Editing a minibinder against the bacterial ribonuclease P protein

The target is the protein component of bacterial ribonuclease P: MIEALSGRRTFERLRAEGMRRGRGPLRLVSRPAPAHNPTQSARIGFSISRKVGNAVQRNRIRRRIRATLQDISRQTPSILPPGDYLFRVTSKIEHWSPSELRAIVSELLSPSAMSGAKP

The starting design is a 65-residue minibinder: PTLADLAAFVKRKVGPLDAEDRRDIVTFFRRYTARHGLAPLETLWVEFNRAMDRKGAAEDPINED

Backbone model:
């Protein structure tokens, strides 16, 4: 189940304590759901720089990533466990095909992803 | 300018339009012209962009530039 990440305290905690992974202009900050009181959903948020484009372009990026995550949640939910996920976009990604976007998002979600990339 | 003119203008600015982009353009154009009448494409673009910025902020209220 995917829902929207919300709450300023949630964002601050995610920023302070989140694990960071990145692949070029797409970055992920994530925190797992606490074991003693777990949420049952992946909560998804976005931080997209205005330098990336106009509001229409940024909204489309949100939709593309959200759609990719919905597909992952249905097909490979083990790589999107309950928790908080903030996707950061720092430059244009419109040239990525749907399959490229899915591959990169899956890489960022993988527990065994390469640790060499830094935000 | 027509709805088609605005859609082509937006496509030139942002590339190929998906179904939600098209719905957003239609919704904006109908609402704007009903309230304000027709305006030049540059004005429609500016106001459309402002409407889409508000839509994005409503979906991610803490997410900003």
């Amino acid at each position: 189940m995917i829902e929207a990440l919300s709450g300023r305290r949630t964002f601050e905690r995610l920023r302070a304590e989140g694990m960071r992974r990145g692949r070029g202009p797409l970055r992920l900050v994530s925190r797992p759901a606490p074991a003693h009181n777990p949420t049952q959903s992946a909560r998804i948020g976005f931080s997209i720089s205005r330098k990336v484009g106009n509001a229409v372009q940024r909204n489309r990026i949100r939709r593309r990533i959200r759609a990719t995550l919905q597909d992952i949640s249905r097909q490979t939910p083990s790589i999107l466990p309950p928790g908080d996920y903030l996707f950061r976009v720092t430059s244009k990604i419109e040239h990525w095909s749907p399959s490229e976007l899915r591959a990169i998002v899956s890489e960022l979600l993988s527990p065994s992803a390469m640790s060499g990339a830094k935000p | 300018p027509t709805l088609a003119d605005l859609a082509a203008f937006v496509k030139r600015k942002v590339g190929p339009l998906d179904a939600e982009d098209r719905r957003d353009i239609v919704t904006f154009f109908r609402r704007y012209t009903a309230r304000h009448g027709l305006a030049p494409l540059e004005t429609l673009w500016v106001e459309f962009n402002r409407a889409m910025d508000r839509k994005g902020a409503a979906e991610d209220p803490i997410n900003e530039d």

The site centres on an arginine-rich helix of the target. Binder Val14, Phe48 and Met52 gather around target Val56, while binder Asp18, Glu20 and Asp21 form salt bridges with target Arg63. After the binder's third helix comes a tail, whose Ile62 rests against target Phe11.

All structures and binding effects here are predicted by computation, not measured. Each trial edits the best binder so far, called the reference.

Trial 1 combines Met52 to Trp, Asp60 to Ser and Asp65 to Tyr, and predicted affinity falls. The bulky tryptophan trades methionine's contact with target Val56 for contacts with Arg58 and Arg62, and the pose shifts. Ser60 loses the salt bridge to target Arg62, and Tyr65 finds no lasting partner. Any of the three could contribute.

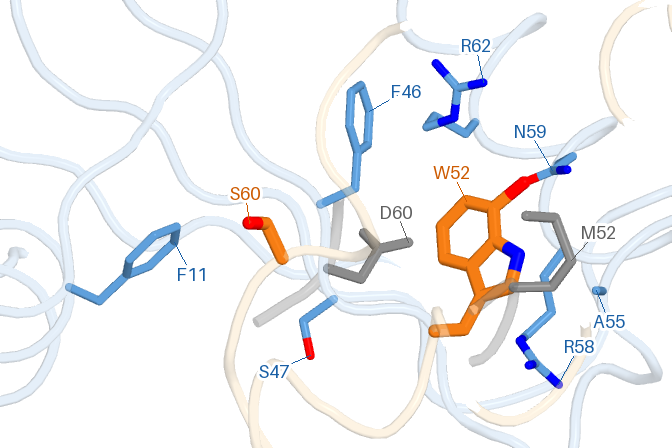
Met52 to Trp and Asp60 to Ser near target Ala55, Arg58 and Arg62, with the old binder laid onto the new pose, old side chains gray, new ones orange and target residues blue. The close-ups each come from a single predicted structure, whose polar contacts are dashed; a bond that most other predictions lack is treated as absent in the text.

Trial 2, with Asp18 to Lys, Glu20 to Asp and Asp60 to Tyr, ranks far lower. In the reference, the first two residues pair with target Arg63 and the third with Arg62. The variant cannot be placed reliably, so disrupted charge pairing is only a plausible explanation.

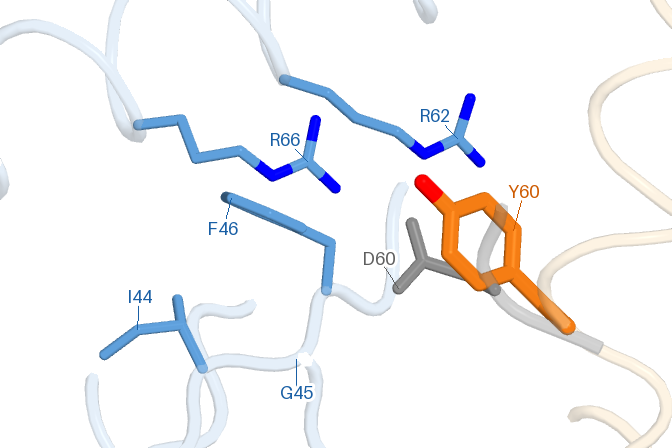
Asp60 to Tyr, laid onto the reference pose near target Phe46, Arg62 and Arg66.

Trial 3 changes Lys55 to Asn, and predicted affinity drops sharply. The lysine, in the third helix, lies near target Arg63, so removing its charge might be expected to ease repulsion. Instead, no dependable pose emerges, and the contacts do not explain why.

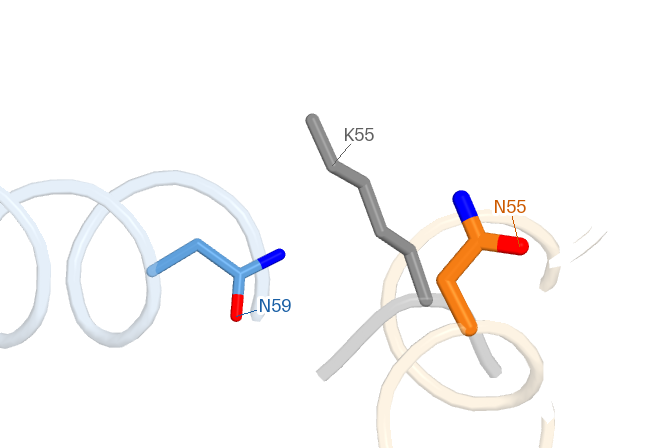
Lys55 to Asn, laid onto the reference pose near target Asn59.

In trial 4, Glu20 to Asn is predicted to impair binding. This second-helix position still lies against target Arg63, but a neutral amide cannot keep the salt bridge. The charge appears to matter beyond the contact itself.

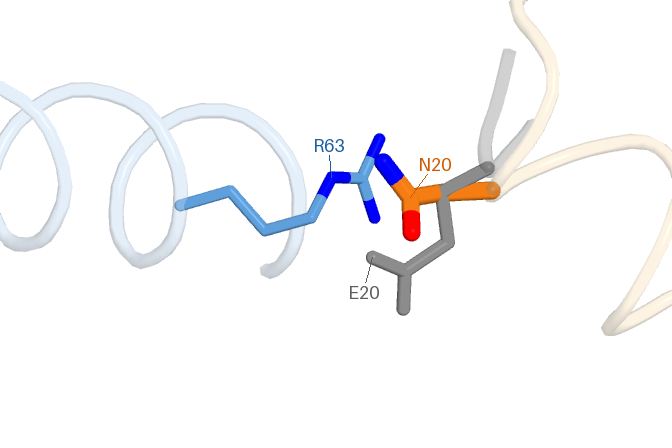
Glu20 to Asn beside target Arg63.

Trial 5 brings together Glu20 to Tyr, Trp45 to Leu and Asn49 to Thr, and it ranks lower. Tyrosine likewise touches target Arg63 without a salt bridge. In the third helix, the smaller Leu45 loses contact with target Asn54, and Thr49 loses the hydrogen bond to the backbone of target Ala55. These costs cannot be separated.

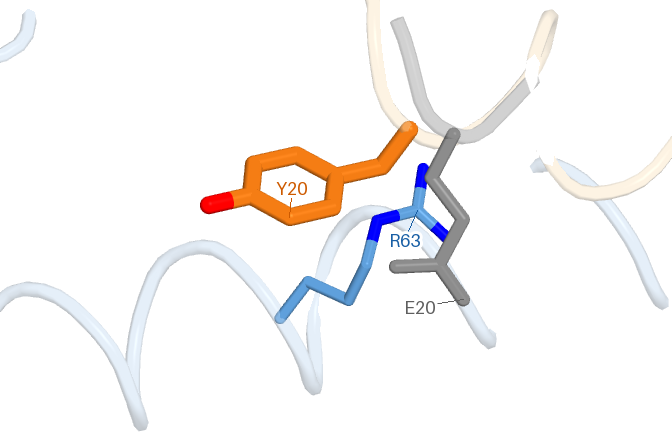
Glu20 to Tyr beside target Arg63.

With Val14 to Tyr, Asn63 to Ser and Asp65 to Tyr in trial 6, predicted affinity falls steeply. Val14, in the first helix, nestles among target Val56, Gln57 and Arg60, whereas the two tail residues make little or no contact. The variant has no trustworthy pose to compare.

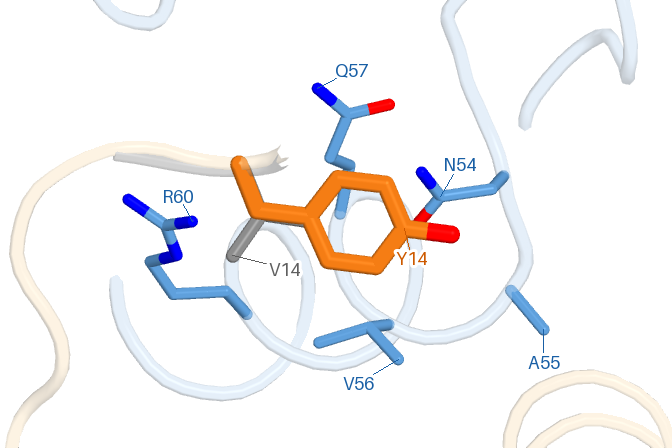
Val14 to Tyr, laid onto the reference pose among target Val56, Gln57 and Arg60.

Trial 7 makes Val14 to Tyr alone and also ranks far lower. This edit is enough to leave the pose uncertain without the tail changes. A large aromatic ring probably does not fit where the compact valine sits.

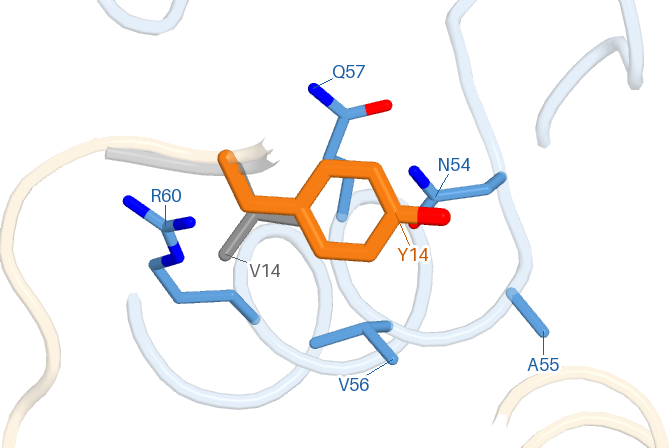
The single edit Val14 to Tyr, laid onto the reference pose near target Val56, Gln57 and Arg60.

Trial 8 changes Ile62 to Phe, and predicted affinity rises. Isoleucine touches target Phe11, while the broader ring reaches Leu5 as well, probably covering more hydrophobic surface. Further along the tail, binder Glu64 now meets target Phe11, and binder Asp65 gains a hydrogen bond to the backbone of target Ile48 and a salt bridge with Arg58. This design becomes the reference.

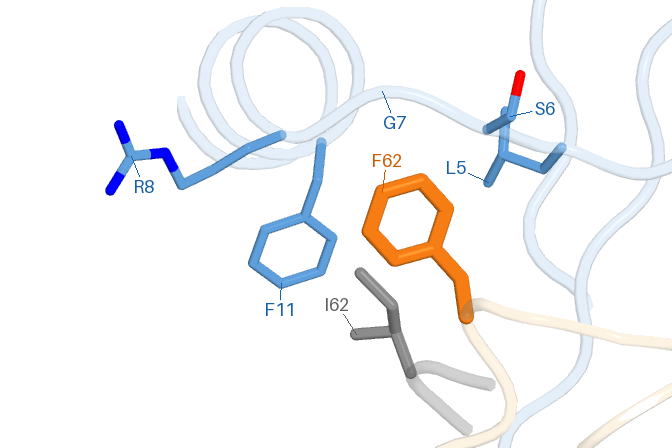
Ile62 to Phe with target Leu5, Ser6, Gly7, Arg8 and Phe11.

In trial 9, Ala34 to Arg leaves predicted affinity about the same. Neither side chain at this second-helix position holds a contact with the target. The contacts just gained by binder Glu64 and Asp65 disappear while binder Glu59 gains a salt bridge to target Arg66, so those losses may be minor or offset. The edit is not kept.

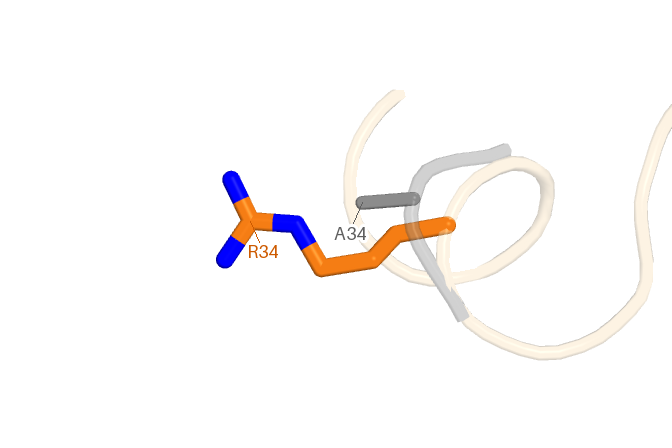
Ala34 to Arg, with no target residue near enough to draw.

Trial 10, Asp60 to Gly, is predicted to be very harmful. In the current reference, the aspartate lies against target Phe46 and hydrogen bonds to its backbone. Glycine removes the side chain and adds flexibility, which may unmoor the tail, though there is no reliable pose to confirm this.

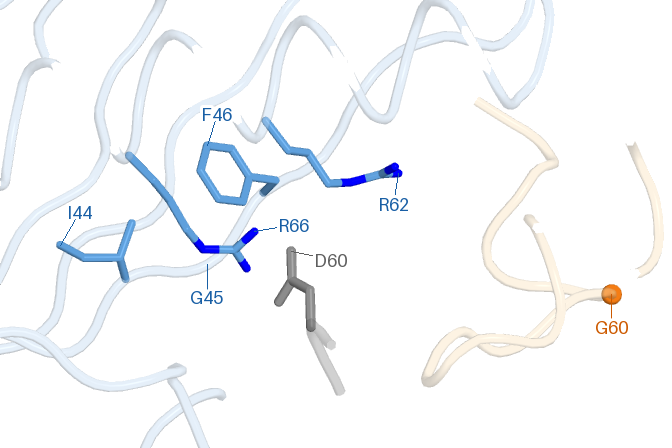
Asp60 to Gly, laid onto the reference pose near target Gly45, Phe46 and Arg62.

Trial 11 combines Leu17 to Val, Asp60 to Gly and Pro61 to Glu, and predicted affinity increases. Loop position 17 only grazes target Arg60 before and after. Gly60 makes a backbone-to-backbone hydrogen bond with Phe46 in a target strand. Where proline hardly reached target Ala4, Glu61 lies against target Phe46 and forms salt bridges with Arg58 and Arg62.

The glycine that is predicted to be harmful alone thus fits in this company. Perhaps Glu61 supplies a replacement anchor, or losing the rigid proline lets the backbone settle against the strand, but no variant isolates either effect. All three edits are carried forward.

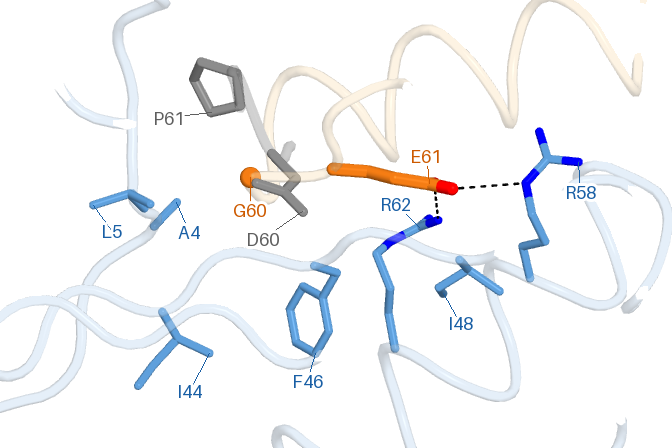
Asp60 to Gly and Pro61 to Glu near target Phe46, Arg58 and Arg62.

Trial 12 changes Asp21 to Glu in the second helix and ranks higher. Aspartate pairs with target Arg60 and Arg63, whereas glutamate keeps only the packing and salt bridge with Arg60. Its extra carbon may allow better geometry, although contacts are also gained and lost elsewhere, leaving the cause unclear. Glu21 joins the reference.

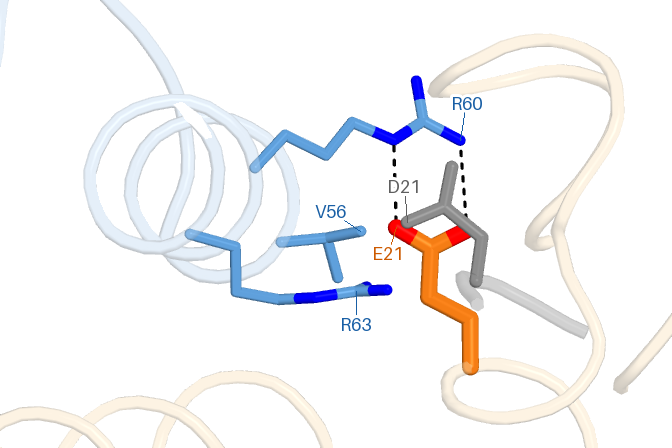
Asp21 to Glu near target Val56, Arg60 and Arg63.

In trial 13, Glu21 to Lys, Asn49 to Glu and Asp53 to Glu together cause a large decrease in predicted affinity. Lys21 touches target Val56 instead of pairing with Arg60, and binder Val14 loses its hold on target Gln57 and Arg60. Glu49 gives up the hydrogen bond to target Ala55, while Glu53 preserves the salt bridges to target Arg50 and Arg58. Reversing the charge beside an arginine is a likely cause, but it is not tested alone.

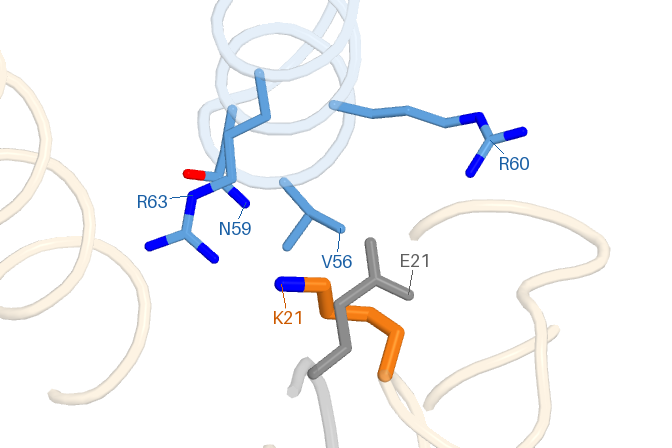
Glu21 to Lys near target Val56, Asn59, Arg60 and Arg63.

Trial 14, Glu61 to Trp, is predicted to impair binding severely. The ring lies against target Phe46 and Arg62, but the salt bridges with Arg58 and Arg62 are gone. Added packing seems a poor substitute for negative charge between these arginines.

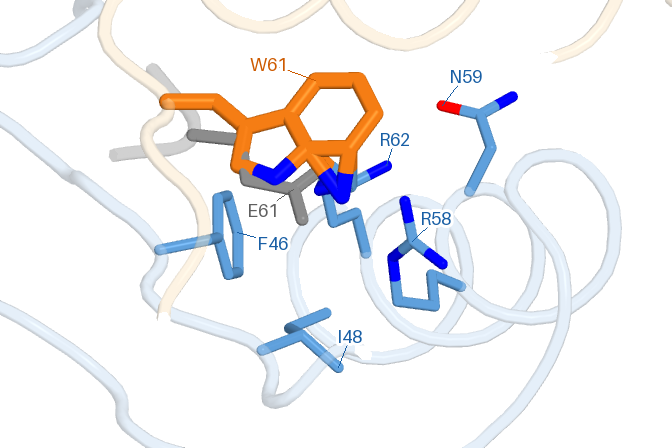
Glu61 to Trp near target Phe46, Arg58 and Arg62.

Trial 15 changes Gly60 to Met, and the design ranks far lower. Methionine only brushes target Leu5 and Phe46, and the backbone hydrogen bond to Phe46 is lost. Next door, binder Glu59 loses its packing against target Arg62. A long side chain here probably keeps the tail from lying close to the strand.

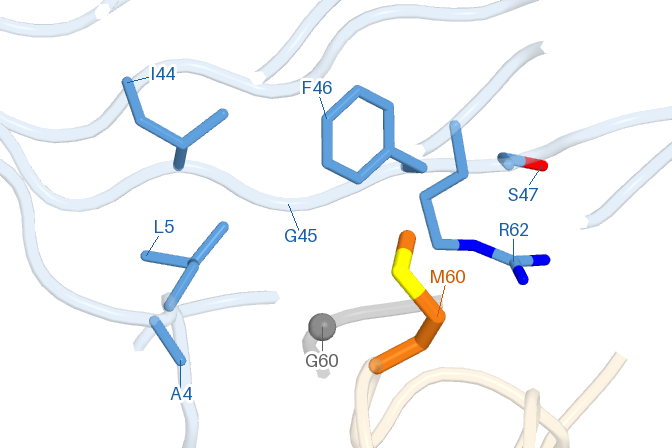
Gly60 to Met near target Leu5, Gly45 and Phe46.

In trial 16, Glu64 to Asp is predicted to be harmless, ranking about level with the reference. The shorter acid no longer packs against target Ser47, but it keeps the hydrogen bond to that residue, the contact with Phe11 and the salt bridges with Arg15 and Arg88. Either length appears to serve, and the reference retains Glu64.

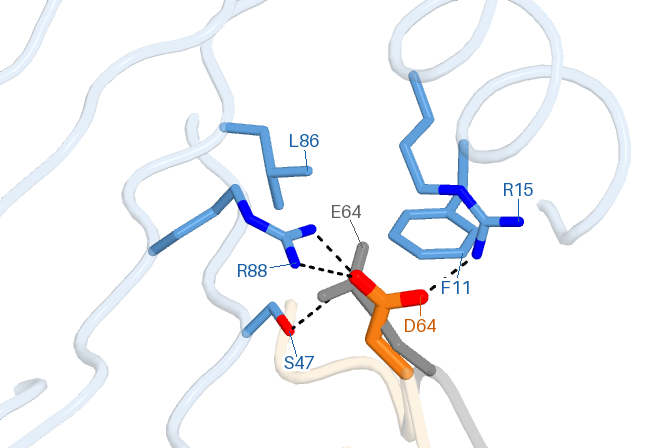
Glu64 to Asp among target Phe11, Arg15, Ser47 and Arg88.

The best design is the one from trial 12, carrying Leu17 to Val, Asp21 to Glu, Asp60 to Gly, Pro61 to Glu and Ile62 to Phe. It ranks far higher than the start, and its interface is predicted with confidence.

Its sequence is: PTLADLAAFVKRKVGPVDAEERRDIVTFFRRYTARHGLAPLETLWVEFNRAMDRKGAAEGEFNED

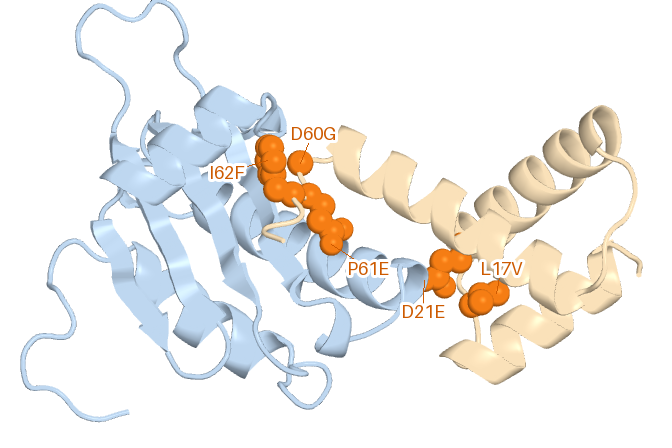
The whole final complex, with the target pale blue, the binder pale orange and the side chains that differ from the start as orange spheres.

Against this target, the predictions favor a binder that meets the arginines with well-placed acids. Binder Asp18 and Glu20 face target Arg63, binder Glu21 faces Arg60, and binder Glu61 bridges Arg58 and Arg62. Binder Asp53 and Glu59 add further salt bridges, and either acid at binder position 64 reaches target Arg15 and Arg88. Hydrophobic size depends on the spot: a compact valine at binder position 14 beside target Val56, and a phenylalanine at position 62 across target Leu5 and Phe11. Glycine at binder position 60, bonded to the backbone of target Phe46, is favored only in the designs that also carry Glu61 and Val17.

The predictions disfavor a bulky ring at binder position 14, methionine in place of Gly60, and neutral replacements for the acids at 20 and 61. A positive charge at 21 is suspect, though it appears only in combination. They also favor keeping binder Lys55 over asparagine, for reasons the contacts do not reveal.